# A nanobody against a bacterial VapC toxin

An arginine projecting from a helix, able both to pair its charge and to donate hydrogen bonds, marked this site on a bacterial VapC family toxin from a type II toxin-antitoxin system. All structures were computer models, and all binding effects were predicted from them rather than measured.

Target sequence: MEKVLIDSDILIYIGNNDRSIIELVKKLEERNQLSISIITEMEMLVGCRNKQEFQKLDKFLRRFNVVALNEYISEIAKDLVKKYYLSHGLEIPDALIASTAIHWKIPLLTKNKKDFKFIQNLELIEF

Starting nanobody: QVQLQESGGGLVQAGGSLRLSCKASGITVSSYGMTWYRQAPGKERELVALINTDGNTNTVDSVKGRFTISRDNVQNTVYLEMNNLKPEDTAVYYCNAIDLFTLEDYWGQGTQVTVSS

Co-folded model of the target and the binder:
């Protein structure tokens, strides 16, 4: 089964009942294991305002395979920041998400393709 | 078992108004992503309006300002208020509920809206 890495913005669109994104994700899940970076998991968790929101989000996130960081991902992310911060404003969370996708050769699903499309060796899912 | 029952459709003249209802059983509408779709003859089903679990709403541009989605948690019902109706609004209108945790969804059987010129 192939893998797809899901960016934080996709999860937010799902939570807002965006039907085009929901249908895309359901279609991808038919042939792929849906994954999120541990960075994405943490970004979603720090968005919670109370324990009830945390518990609902935790239950939702269990459907995804969480991909941890490792030393190689950290080095790739550092190199991406060096290469793309001044030219494209690449932020640290996006660098870590992109480096996770690059390291494991997993395509990234994101609505904000402009934030990632300049990154070499990163495959984005067309939709 | 989950059941969605649409009602409130009918024949109306252009410029008129209708309120569609979607009564749910087997789910709580405030816990689901609720959406109205429509399908005109020979066309694909298209999204009209949605309401998420926190109550925020969105409508497509073609009906913005004319249609309003809302819900009543006591009656377990979702509404579509349709004002200033036009002949191009003629379609079967469908209610959809989706569990935003599992992404499993359910459909009603639809209600016909016909707008005469």
């Amino acid at each position: 089964m192939e893998k797809v890495l899901i960016d934080s913005d996709i999860l937010i669109y799902i939570g807002n009942n965006d039907r085009s994104i929901i249908e895309l994700v359901k279609k991808l899940e038919e042939r792929n294991q849906l994954s999120i970076s541990i960075i994405t998991e943490m970004e979603m968790l720090v968005g919670c305002r109370n324990k009830q929101e945390f518990q609902k989000l935790d239950k939702f996130l269990r459907r995804f395979n969480v991909v941890a960081l490792n030393e190689y991902i950290s080095e790739i992310a550092k190199d991406l920041v060096k290469k793309y911060y001044l030219s494209h404003g690449l932020e640290i969370p996006d660098a870590l998400i992109a480096s996770t996708a690059i390291h494991w050769k997993i395509p990234l699903l994101t609505k904000n393709k402009k934030d990632f499309k300049f990154i070499q060796n990163l495959e984005l899912i067309e939709f | 078992q989950v059941q969605l029952q649409e009602s409130g459709g009918g024949l109306v003249q252009a410029g008129g108004s209708l309120r569609l209802s979607c009564k749910a059983s087997g789910i709580t509408v405030s816990s689901y992503g609720m959406t109205w779709y429509r399908q005109a003859p020979g066309k694909e089903r298209e999204l009209v309006a949605l309401i998420n679990t926190d109550g925020n709403t969105n409508t497509v541009d073609s009906v913005k300002g004319r249609f309003t989605i809302s819900r009543d948690n006591v009656q377990n019902t979702v509404y579509l208020e349709m004002n200033n109706l036009k002949p191009e609004d003629t379609a079967v209108y469908y209610c959809n509920a989706i569990d935003l945790f599992t992404l499993e969804d359910y459909w009603g059987q639809g209600t016909q809206v016909t707008v005469s010129s």

Numbering ran sequentially along each chain, without an antibody scheme. The arginine, target R19, initially met binder Y37, L47, N96 and D105. The binder's CDR1 and CDR2 lay against target N16 and N17, while CDR3 reached target I22, K26, K56, F60 and R63. Each variant was built on and compared with the best design so far, called the template. All mutations were in the binder.

## 1. I51M

I51M was predicted to improve binding and was carried forward. This CDR2 residue hydrogen-bonded to target N17 through its backbone both before and after, so the contacts did not explain the gain.

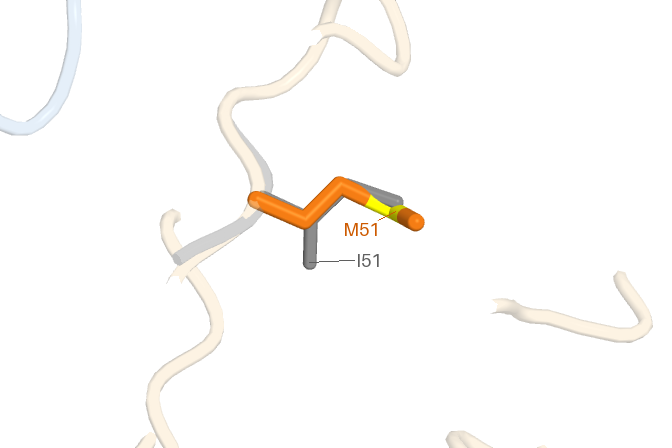
I51M, with the old side chain gray and the new one orange; target residues, blue in other close-ups, were too distant to draw. The close-ups each come from a single predicted structure, whose polar contacts are dashed; the text counts only contacts that most of the models share.

## 2. L50G

The calculation favored L50G, which joined the template. The CDR2 leucine had only grazed target N16, N17 and R19, and glycine stayed marginally in touch with N17. Removing a hydrophobic side chain that packed so little may have given these polar residues more room.

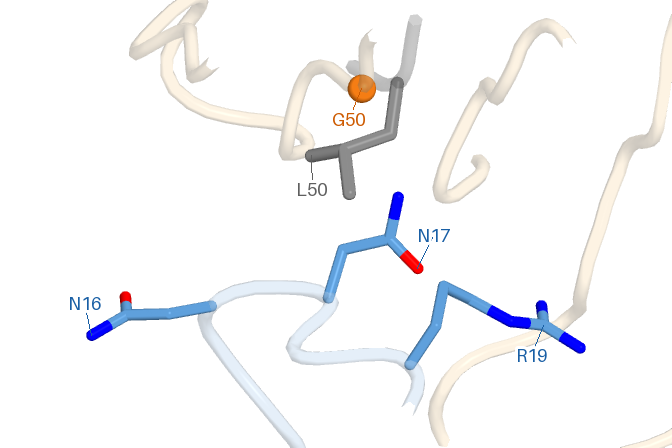
L50G beside target N16, N17 and R19.

## 3. L103Y

L103Y ranked worse and was dropped. In CDR3, leucine had rested against target K26 and R63, with a backbone hydrogen bond to K26. Tyrosine lay against I14, I22, V25 and K26 but lacked that bond. Binder T102 lost its bond to target R63, and binder D105 its salt bridge to K26. New contacts, including binder N52 with target G15, apparently did not compensate.

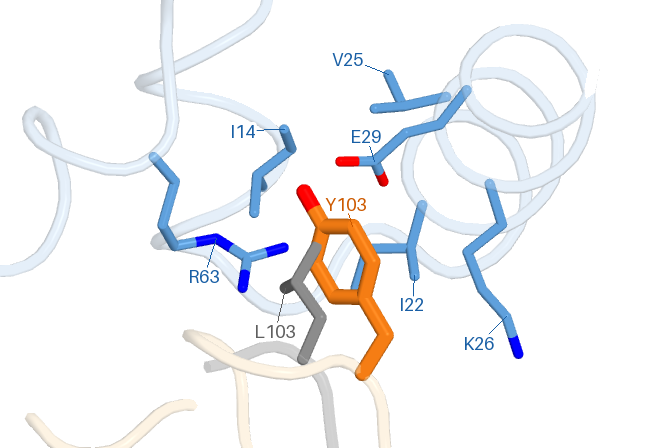
L103Y among target I14, I22, V25, K26, E29 and R63.

## 4. G33E/I98E/F101L/D105T

Predicted affinity was far lower for G33E/I98E/F101L/D105T. No reliable pose emerged, leaving the new contacts unknown. In the template, binder G33 had been near target N17, I98 had covered I22, F101 had met K56 and F60, and D105 had paired with R19 and K26. Charging a hydrophobic contact and removing salt bridges were plausible costs, but neither was isolated.

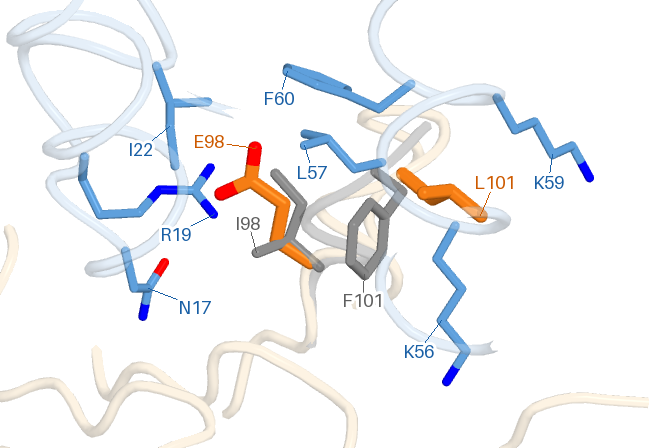
F101L and I98E, overlaid on the template's pose, near target R19, I22, K56 and F60.

## 5. F101W

F101W gave a poorer predicted binder. Tryptophan kept this CDR3 position's contacts with target K56 and F60 and added L57. The contacts did not account for the decline, although the larger ring may have fitted the helix surface less comfortably.

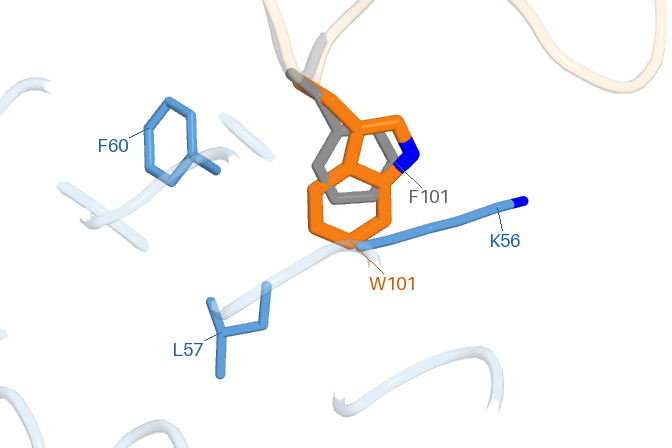
F101W against target K56, L57 and F60.

## 6. L103I

L103I was disfavored by the calculation. Isoleucine still leaned on target K26 and R63, but the backbone hydrogen bond to K26 disappeared. Branching closer to the main chain may have disturbed the loop without offering new packing in return.

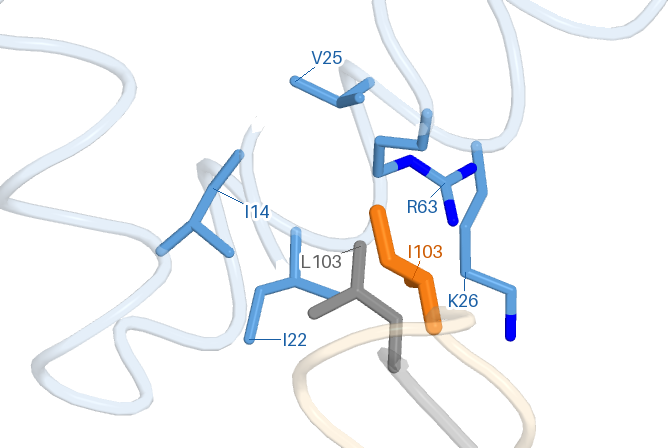
L103I with target I14, I22, V25, K26 and R63.

## 7. S31N/M51I/D54A/I98A

S31N/M51I/D54A/I98A ranked far worse and could not be placed on the target with confidence. Binder S31 and D54 had lacked stable contacts, and M51I undid an earlier gain at a residue whose backbone bonded to target N17. I98A shortened the side chain covering target I22, a possible cause that could not be separated from the others.

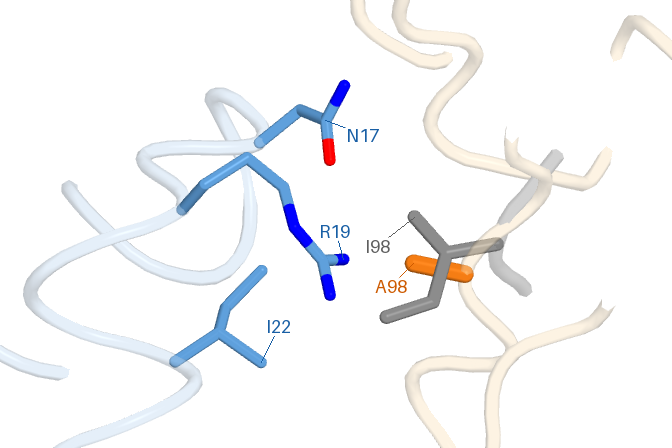
I98A near target N17, R19 and I22.

## 8. N96E

N96E was predicted to impair binding. At the base of CDR3, a hydrogen bond to target R19 became a salt bridge, but binder D105 lost its own bridge to that arginine. The long glutamate seemed to compete with an existing partner.

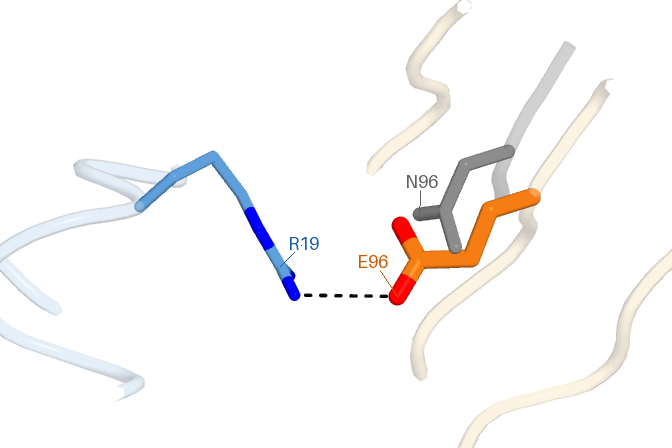
N96E beside target R19.

## 9. L103N

With L103N, predicted affinity was much lower. Asparagine preserved the backbone bond and packing with target K26 and hydrogen-bonded to R63, but leucine's packing against R63 was gone, as was the bond from binder T102. A small amide was probably a poor match for the hydrocarbon stems of lysine and arginine.

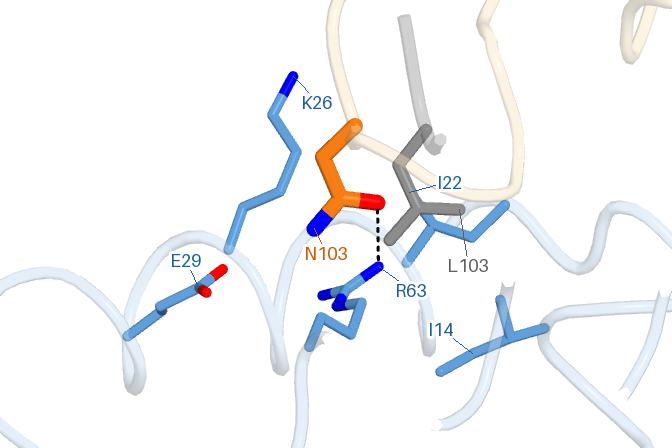
L103N among target I14, I22, K26, E29 and R63.

## 10. L103E

The calculation strongly disfavored L103E and found no dependable pose. Leucine's neighbors, target K26 and R63, were positively charged, yet an acid did not suit them. Together with the asparagine result, this suggested that the position needed nonpolar surface more than a complementary charge.

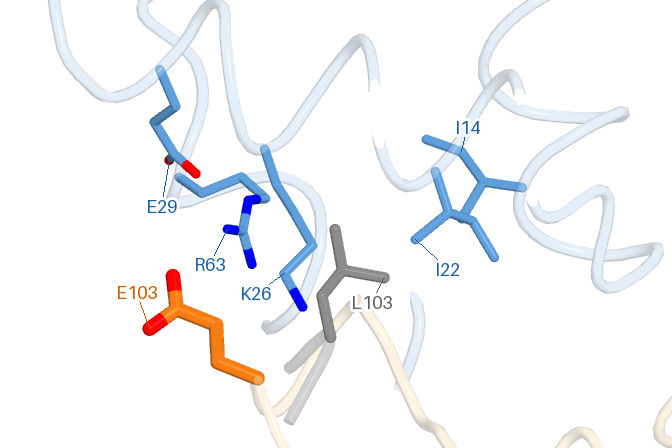
L103E, overlaid on the template's pose, with target I14, I22, K26, E29 and R63.

## 11. M51I/D54A/I98A/D105E

M51I/D54A/I98A/D105E was a far poorer predicted binder, and its pose shifted. Binder A98 no longer reached target I22, E105 bridged to R19 but not K26, and A54 only brushed N16. Binder residues 34, 35 and 51 lost their hydrogen bonds to target N17, and N52 lost its bond to N16. Disruption of this network probably mattered, though no single mutation could be blamed.

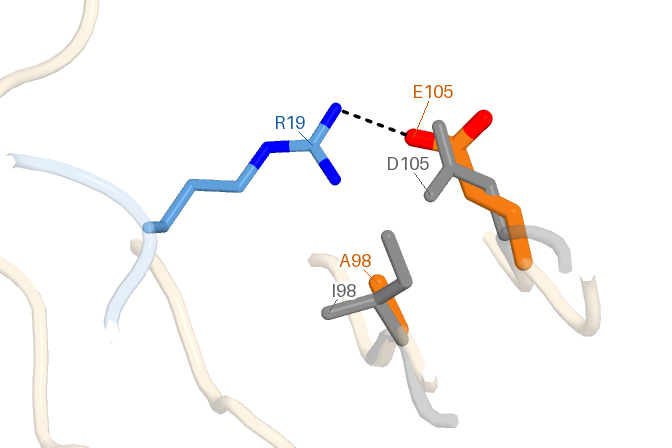
D105E and I98A near target R19, with the old binder overlaid on the new pose.

## 12. T35S/I98V/F101M/T102I

T35S/I98V/F101M/T102I left predicted affinity about the same, so the template stayed. Binder S35 retained the hydrogen bond to target N17, and I102 the backbone bond to R63. V98 only skimmed target I22, and M101 met K59 instead of K56 and F60. Binder L103 gained packing against target I22 and V25, perhaps offsetting what was lost.

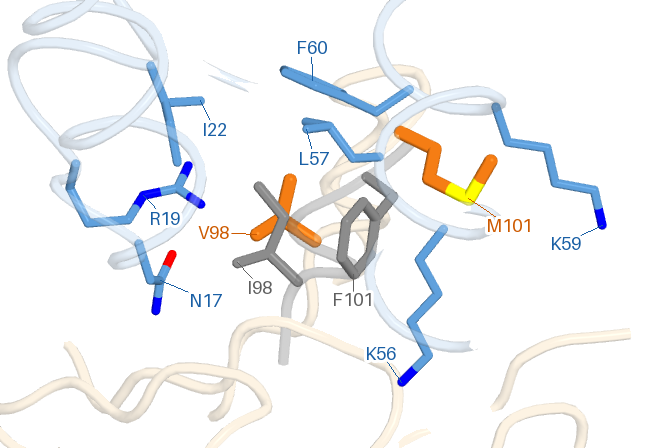
F101M and I98V with target residues including I22, K56, K59 and F60.

## 13. G33S/T35L/T102E/D105N

G33S/T35L/T102E/D105N was predicted to impair binding severely, and its placement was uncertain. Binder G33 had sat near target N17, and T102 had bonded to R63 through its backbone. T35L removed the hydroxyl available to N17, while D105N removed the charge paired with R19 and K26. Either loss could have contributed.

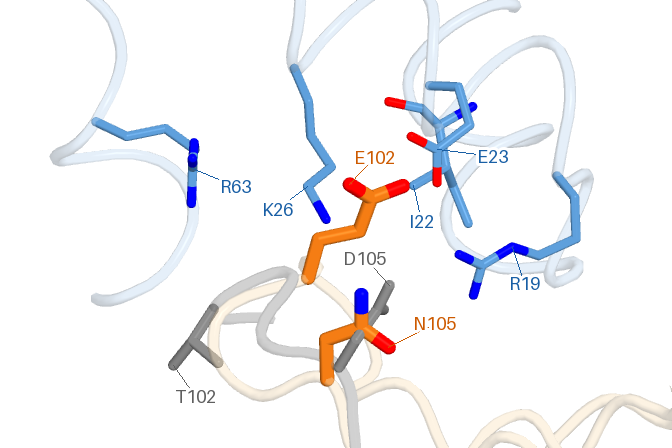
D105N and T102E, overlaid on the template's pose, near target R19, E23, K26 and R63.

## 14. N52L

N52L ranked far worse. The CDR2 asparagine had both hydrogen-bonded to target N16 and nestled against it, whereas leucine simply lay against N17. This polar stretch of the target appeared to need a hydrogen-bonding partner.

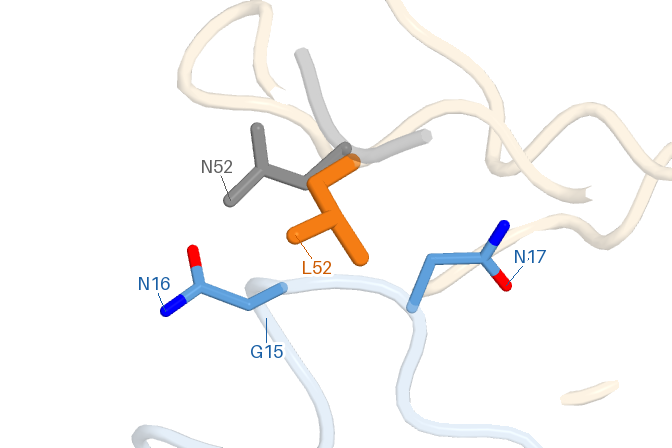
N52L beside target G15, N16 and N17.

## 15. M51I/F101I/L103W/D105E

Predicted affinity was higher for M51I/F101I/L103W/D105E, which became the template. Binder W103 kept leucine's packing with target K26 and R63, extended it to I14 and I22, and hydrogen-bonded to E29. I101 met target K59 and F60 and made a backbone bond to R63. E105 preserved the salt bridges, and I51 the backbone bond to N17. Binder N52 and T53 gained hydrogen bonds to target G15 and K56, respectively.

As with tyrosine at 103, the backbone bonds from binder positions 102 and 103 were lost. Tryptophan's broad ring and NH donor may have helped repay that cost, but the credit belonged to the mutations as a set.

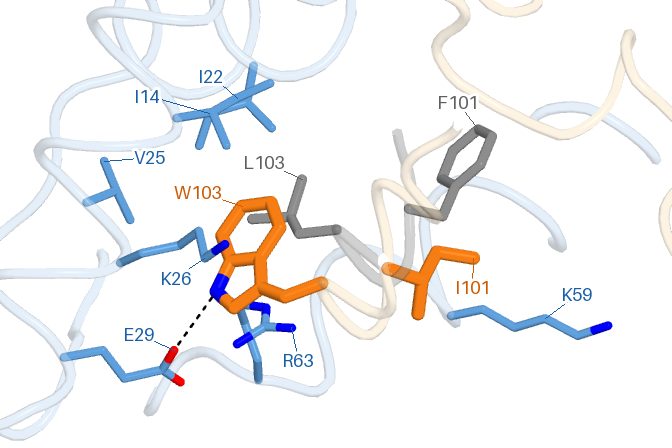
L103W and F101I with target residues including I14, I22, K26, E29, K59 and R63.

## 16. N96D

N96D ranked about level with the template and was not adopted. The hydrogen bond to target R19 became a salt bridge, this time without displacing binder residue 105. An extra charge may have offered little to an arginine that was already paired.

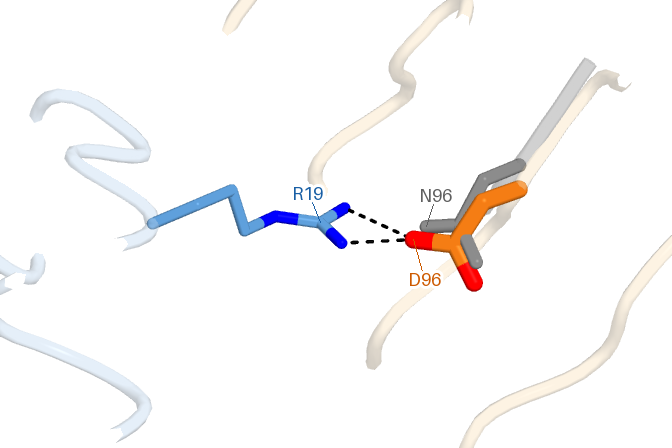
N96D beside target R19.

## The best design and what the predictions favored

Variant 15 was the best design and ranked far better than the start, with a confidently modelled interface. It carried L50G/F101I/L103W/D105E, position 51 having returned to isoleucine.

Final nanobody: QVQLQESGGGLVQAGGSLRLSCKASGITVSSYGMTWYRQAPGKERELVAGINTDGNTNTVDSVKGRFTISRDNVQNTVYLEMNNLKPEDTAVYYCNAIDLITWEEYWGQGTQVTVSS

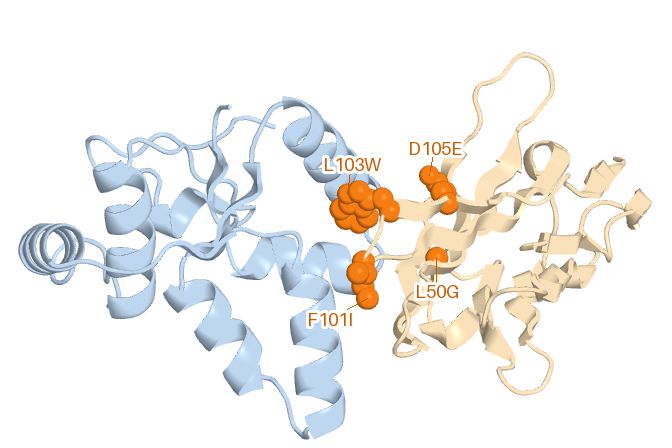
The final complex, with the target pale blue, the binder pale orange and side chains differing from the start as orange spheres.

Around target G15, N16 and N17, the predictions favored polar partners and little bulk: asparagine at binder position 52, a small hydroxyl side chain at 35, backbone bonds from 34 and 51, and glycine at 50. Target R19 was well served by binder Y37, N96 and an acid at 105 that also reached K26. Binder T53 and D54 engaged target K56.

Along the helices, the predictions favored hydrophobic CDR3 side chains: isoleucine or valine at 98, a medium-sized one at 101, and leucine at 103 or, with its accompanying mutations, tryptophan. They disfavored leucine at 52, glutamate at 96, tryptophan at 101, and tyrosine, isoleucine and especially asparagine or glutamate at 103. Variants with alanine or glutamate at 98, or no charge at 105, also fared badly, although those changes were only tried in combination.